Minibinder design against a Spirochaetota DUF4878 domain-containing protein

The target was a DUF4878 domain-containing protein from Spirochaetota.

Target sequence: MKSKYFLLFCLLFIIFTSCSTEKQCAQTINKYISYSKEGQFDRIYNNLLTGPALDSFSYFVADMAQDKSSEKFNEIVNTYRKIKKIKIIQIEPYENDEVAIKFQLIRKDGVVEDTPWWRFKKEDGKMKIMKFSKH

Starting minibinder sequence: SRSPAEEDELVELVFEMMLRYIRERGLIPKFIELAENGTEEEIYKFLFRVARAVAAELARRGIRVTLALHVRAVKRAYRYLMRNYGGGRRR

Predicted starting complex, target first:
């Protein structure tokens, strides 16, 4: 009955592969939060984003990219400094090495700050943010 | 490692390359459609996509464009294209 053990091993391999994808996405989200806490938006742009997210992020930070003393810069940095951890709620696979992740941003006081969907694409062996949305 | 004058020159180069990219690929009608029917965010996202293509070409030449310089060039391109093709809809 070697075929049933082979099938079991294949199922276990599929499960482990899904866990690895989720962990890689969580690592990227945690790096995004960490760089945001330090106002290191260039590091986010250069290392964590791909495709349309590059353009969305550039627009989002356009006023701050030239003035780190701005009120908006401080507001964003302080918002992220309140974040203690994330919690992955849902993972949805898509074609072309893409996945969408629903996750909670959880504050140090336990309040859920936001529950966004981000879409990821694997590039250069890393899960990069492709869109700050599900679709 | 760049002086302010060198940065200004690089912004000018990126801006000029963006305009050439748009003209050579027949994207002026796309800009006009966005200016008439799109949001400011959609217009800027289009221009950031163009700037990213230009920055990729410059990177192949060993010239690195920072996010700040990228933003400066895009804002300049926005003002130029809105003035020349925006039809007065957002002056």

Every structure and binding outcome here was predicted from a model of the interface, and none was measured.

The first design, with the starting sequence as parent, combined R to M at position 49, R to N at position 52 and R to K at position 72. Together these binder mutations greatly weakened predicted binding. In the parent's helix 3, R52 lay against target L54 and formed a salt bridge with target D55, which R49 also grazed, while R72 in helix 4 touched target Q66. The variant could not be placed reliably on the target. Removing two positive charges beside D55 was a plausible cause, although no single mutation could be blamed.

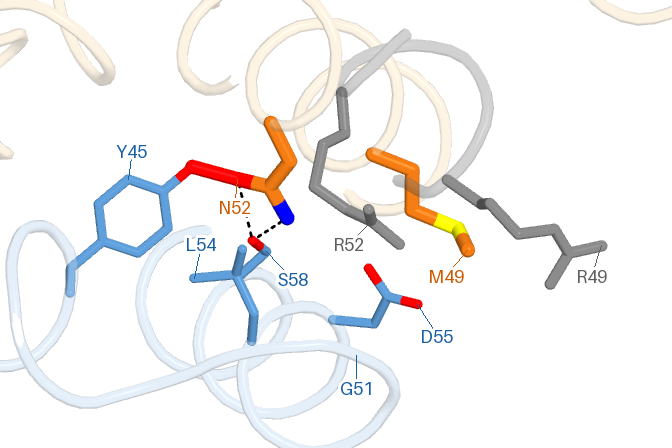
R to N at position 52 and R to M at position 49, with old side chains gray, new ones orange, and target Y45, G51, L54, D55 and S58 blue. Only one of the repeated predictions is pictured each time, with dashes for its possible hydrogen bonds; the description keeps to bonds found in a majority of the models.

The design with V to A at position 71, in helix 4, showed much reduced binding in the model. Alanine still touched target A62, as valine had, and new contacts appeared, including a salt bridge from binder R49 to target D55. However, binder K75 lost its salt bridge to target D63, and binder R72 left target Q66. In this parent, the smaller side chain may have changed how helix 4 sat.

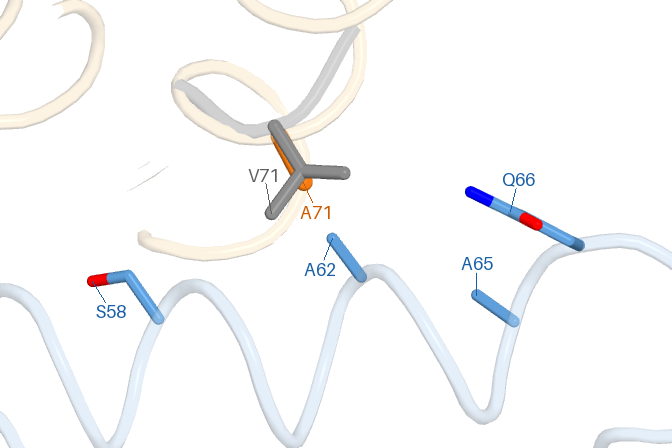
V to A at position 71, with target S58, A62, A65 and Q66.

With L to R at position 13, in helix 1, the binder was expected to lose affinity. Neither residue made steady contact with the target. Elsewhere, binder L67 picked up target F57 and binder R72 lost target Q66, but these shifts did not clearly explain the result.

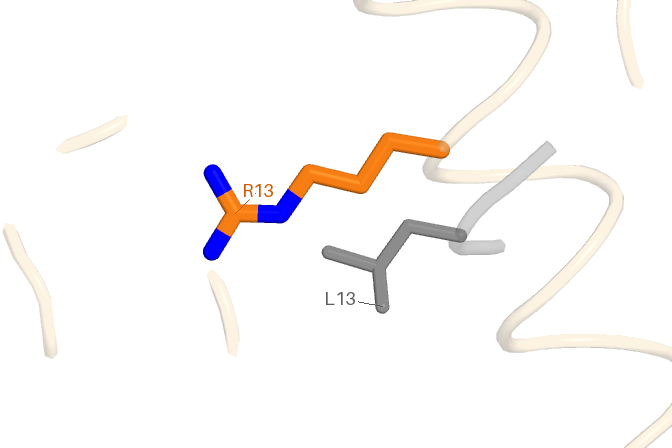
L to R at position 13, with no target residue near enough to draw.

I read E to Q at position 41, in helix 3, as a large loss for predicted binding. Binder E41 had rested on target Y59, and the variant had no dependable binding arrangement. Glutamine is about the size of glutamate, so the lost charge may have mattered, though E41 had shown no salt bridge to the target.

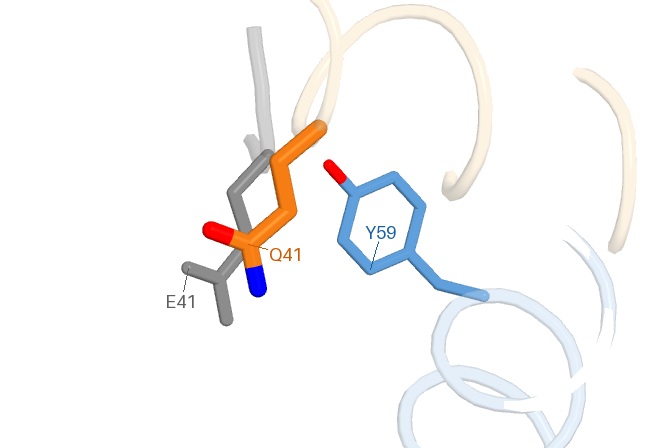
E to Q at position 41, with target Y59.

H to P at position 70 appeared to impair modelled binding severely. The histidine had only brushed target Y45 and S58, yet the proline design found no convincing placement. Proline lacks the backbone amide hydrogen that a helix uses, so distortion of helix 4 seemed a likelier cause than the loss of those light contacts.

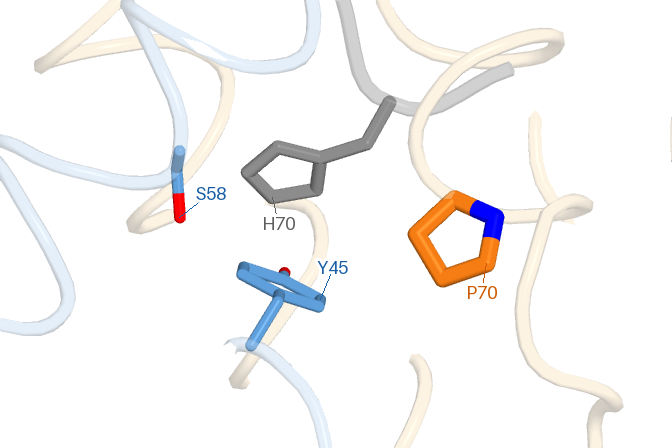
H to P at position 70, with target Y45 and S58.

In helix 3 of the binder, F to T at position 48 sharply weakened predicted binding. The phenylalanine had spanned target D55, S58 and Y59, and without it the complex became uncertain. A short, polar threonine probably could not cover the same stretch of target helix.

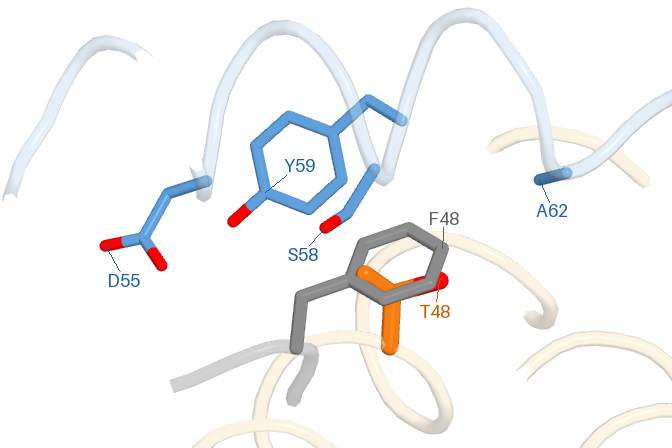
F to T at position 48, with target D55, S58, Y59 and A62.

The design combining Y to D at position 44, F to Y at position 48 and R to P at position 49 showed far poorer computed binding. Binder Y44 and F48 had both leaned on target Y59, with R49 just reaching target D55, and the new contacts could not be assigned. Losing an aromatic ring, adding a hydroxyl at a packed site and putting proline in helix 3 could each have contributed.

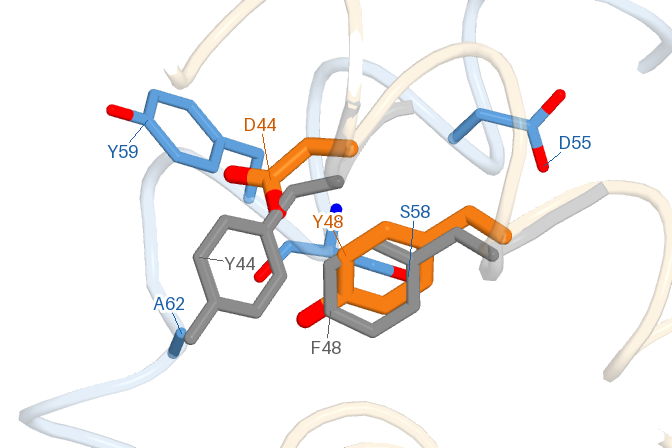
F to Y at position 48 and Y to D at position 44, overlaid on the parent's pose, with target D55, S58, Y59 and A62.

The design with H to R at position 70 was predicted to gain affinity, and it became the parent. Where histidine had hardly reached the target, arginine lay against target Y45 and hydrogen bonded to it. Its length and hydrogen-bond donors probably suited the tyrosine's ring and hydroxyl. Binder F48 also gained target A62, and binder K75 exchanged its salt bridge with target D63 for a hydrogen bond to the A62 backbone. Binder R72 lost target Q66.

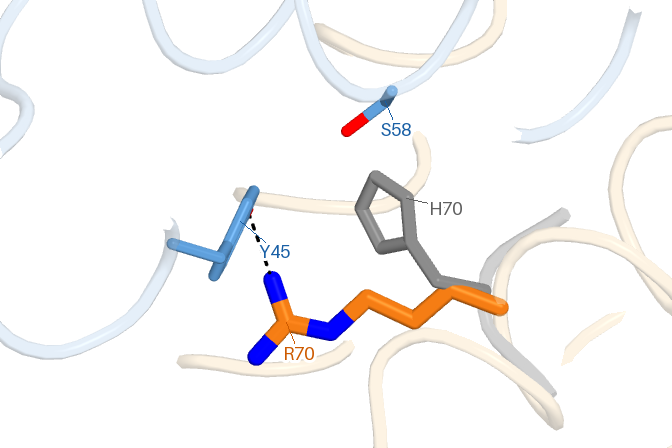
H to R at position 70, with target Y45 and S58.

V to A at position 71 was then made on the parent carrying R70. I counted it a gain for predicted binding, and it was carried forward. Alanine touched target Q66 as well as valine's partner, A62. Binder L67 gained target F41 and D42 while leaving S58, binder R49 settled against target D55, and binder K75 lost its contacts with A62. Since the same mutation had been very costly earlier, its value evidently depended on R70. With that arginine holding target Y45, a small side chain may have let helix 4 sit more snugly.

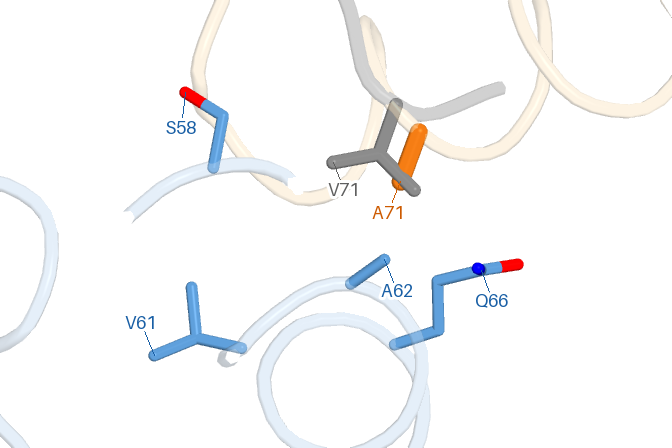
V to A at position 71, with target S58, V61, A62 and Q66.

L to I at position 67, at the start of helix 4, appeared to impair computed binding badly. Leucine had nestled among target F41, D42, Y45 and F57, with a backbone hydrogen bond to D42. The isoleucine design gave no trustworthy complex. Moving the side chain's branch closer to the backbone may have spoiled the fit in this particular parent.

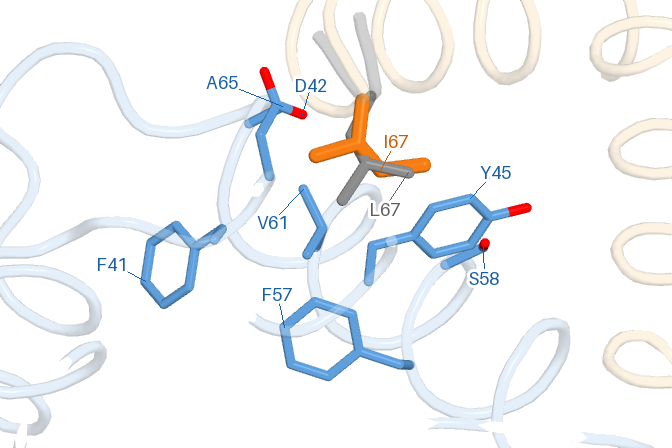
L to I at position 67, with target F41, D42, Y45, F57, S58, V61 and A65.

Across binder helices 3 and 4, Y to V at position 44, F to N at position 48 and L to K at position 67 greatly weakened predicted binding and left the binder's placement unresolved. The mutations removed both rings that had met target Y59 and put a charge where leucine had faced target F41, Y45 and F57. Lost hydrophobic packing was a likely cause, but the three effects could not be separated.

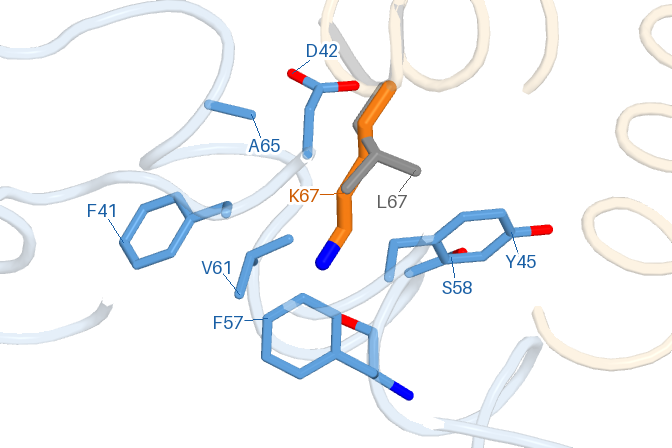
L to K at position 67, overlaid on the parent's pose, with target F41, D42, Y45, F57, S58, V61 and A65.

The design with F to I at position 48 showed strongly reduced binding in the model, with no reliable interface. In the parent, F48 covered target S58, Y59 and A62. Taken with the threonine result, this suggested that hydrophobicity alone was insufficient and that the site favored a broad, flat ring over a beta-branched side chain.

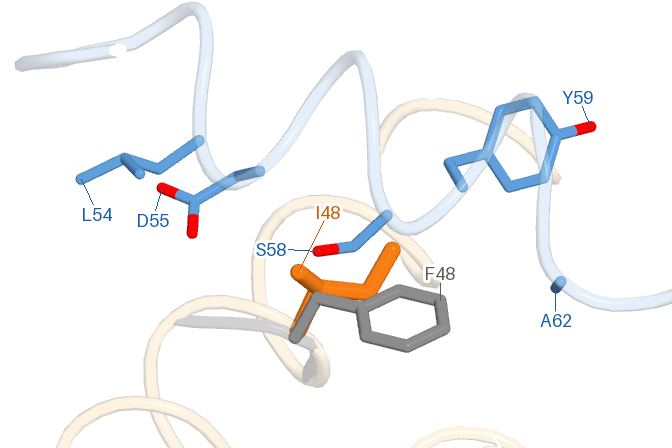
F to I at position 48, overlaid on the parent's pose, with target L54, D55, S58, Y59 and A62.

With R to H at position 52, the binder was expected to lose much of its affinity, and its position on the target became unclear. Histidine is shorter than arginine and mostly uncharged at neutral pH, so it probably could not reproduce both the packing against target L54 and the salt bridge to target D55.

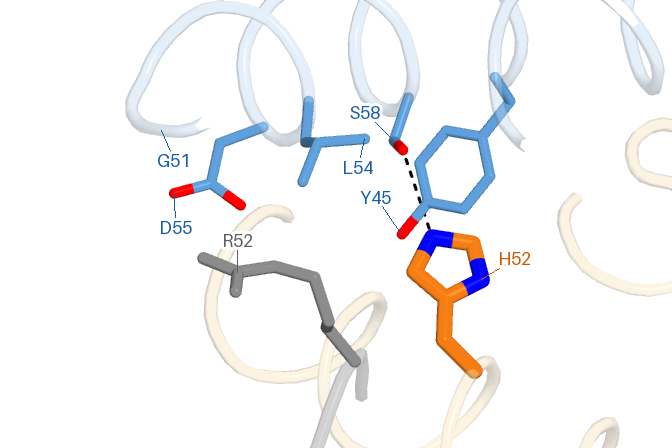
R to H at position 52, with target Y45, G51, L54, D55 and S58.

As I saw it, L to A at position 67 was a heavy loss for modelled binding. No dependable contacts emerged for the variant. A lone methyl group would probably have left unfilled the space that leucine occupied among target F41, Y45 and F57.

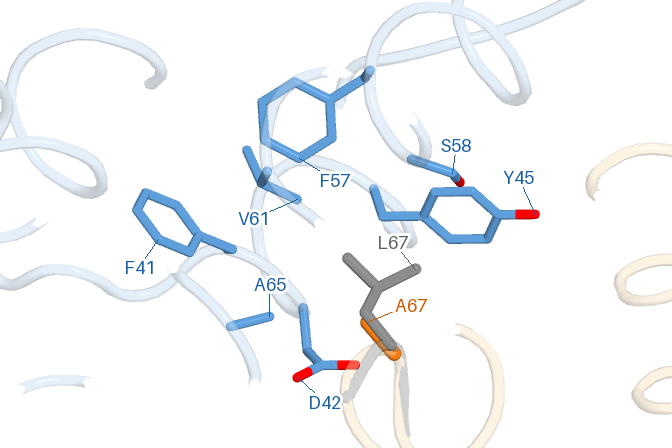
L to A at position 67, overlaid on the parent's pose, with target F41, D42, Y45, F57, S58, V61 and A65.

K to A at position 45, in binder helix 3, appeared to impair predicted binding greatly. Lysine had lain against target S56 and hydrogen bonded to it, whereas alanine only grazed target D55. Binder L67 also lost target F41 and D42, suggesting that shortening this side chain loosened the interface well beyond its own site.

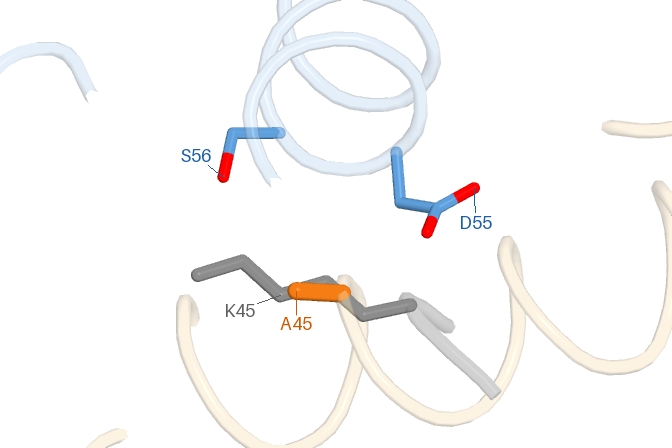
K to A at position 45, with target D55 and S56.

In helices 3 and 4, K to I at position 45, L to I at position 67 and N to R at position 84 together strengthened predicted binding, and all three passed into the new parent. Binder I45 gave up the hydrogen bond but packed against target S56 and Y59, so nonpolar bulk may have supplied what alanine could not. Binder I67 kept leucine's contacts and added target V61 and A65, while the neighboring loop residue T66 met target D42. Position 84 had no steady target contact before or after. Isoleucine at 67 had fared very poorly alone, so its fit seemed to depend on the accompanying mutations, and none could be credited individually.

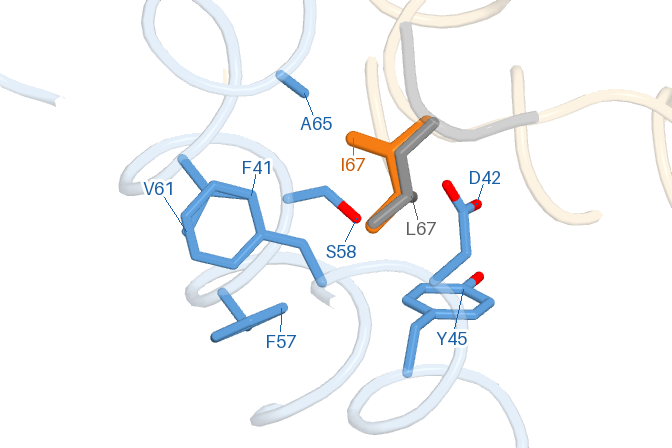
L to I at position 67 in the three-mutation design, with target F41, D42, Y45, F57, S58, V61 and A65.

The design with Y to W at position 44, in helix 3, showed far weaker computed binding. Tyrosine had rested against target Y59, while tryptophan yielded no well-defined complex. The larger ring may have been hard to accommodate, or the tyrosine hydroxyl may have mattered in a way the contacts did not reveal.

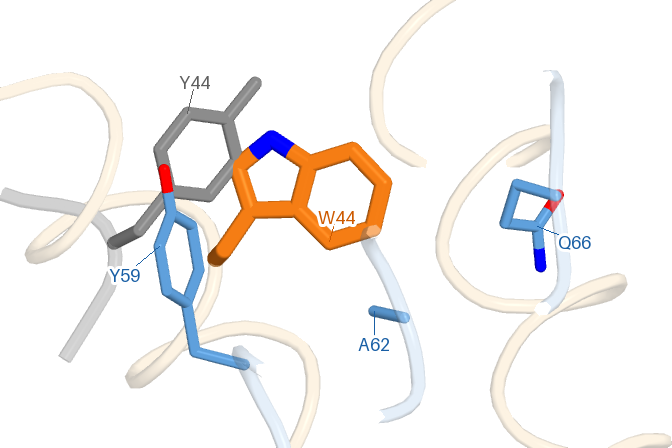
Y to W at position 44, with target Y59, A62 and Q66.

The design with R to Y at position 52 was predicted to lose a great deal of affinity. The new tyrosine touched target Y45, but arginine's contact with target L54 and salt bridge to D55 were gone. As with histidine, the result pointed to a need for a long, positively charged side chain.

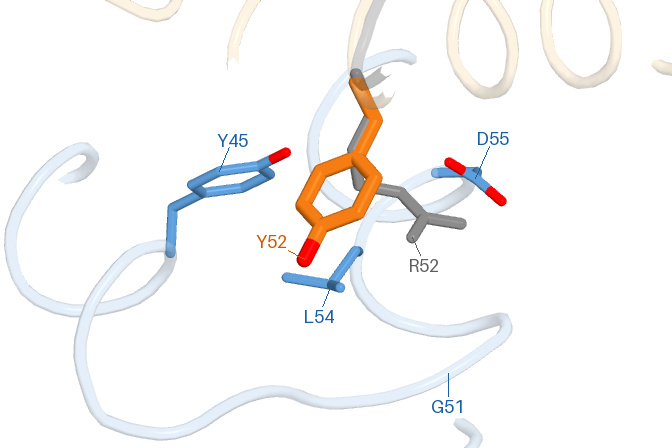
R to Y at position 52, with target Y45, G51, L54 and D55.

The best design overall carried K to I at position 45, L to I at position 67, H to R at position 70, V to A at position 71 and N to R at position 84. Its predicted binding was far better than that of the starting design, and its interface was modelled with confidence.

Final minibinder sequence: SRSPAEEDELVELVFEMMLRYIRERGLIPKFIELAENGTEEEIYIFLFRVARAVAAELARRGIRVTIALRARAVKRAYRYLMRRYGGGRRR

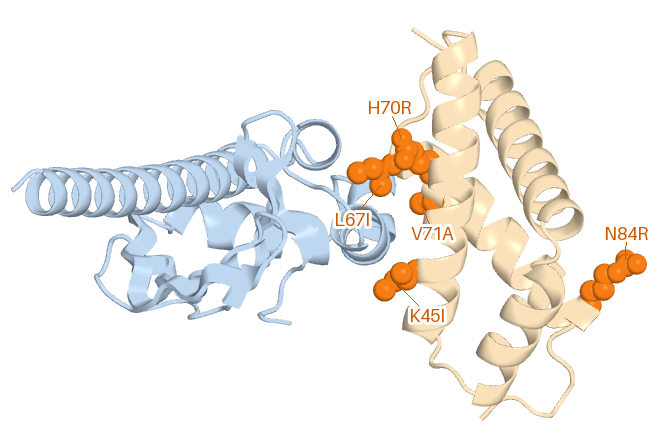
The whole final complex, with the target pale blue, the binder pale orange and the side chains that differ from the start as orange spheres.

On binder helix 3, the predictions favored phenylalanine at 48 lying across target D55, S58, Y59 and A62, with binder E41 and Y44 also against Y59. They favored arginine at 52 for target L54 and D55, and binder R49 also formed a salt bridge to D55 in the best design. Position 45 appeared to need enough bulk to reach target S56, as lysine and isoleucine did.

On helix 4, they favored a sizable aliphatic residue at 67 in the patch around target F41, Y45 and F57, arginine at 70 to hydrogen bond with target Y45, and alanine at 71 against target A62 and Q66. Context mattered, since A71 helped only once R70 was present, and I67 was favored only in the design that also had I45 and R84. The predictions argued against proline in these helices, smaller side chains at 48 or 67, alanine at 45, tryptophan at 44, loss of charge at 41 or 52, and arginine at 13, even though that position lay away from the interface.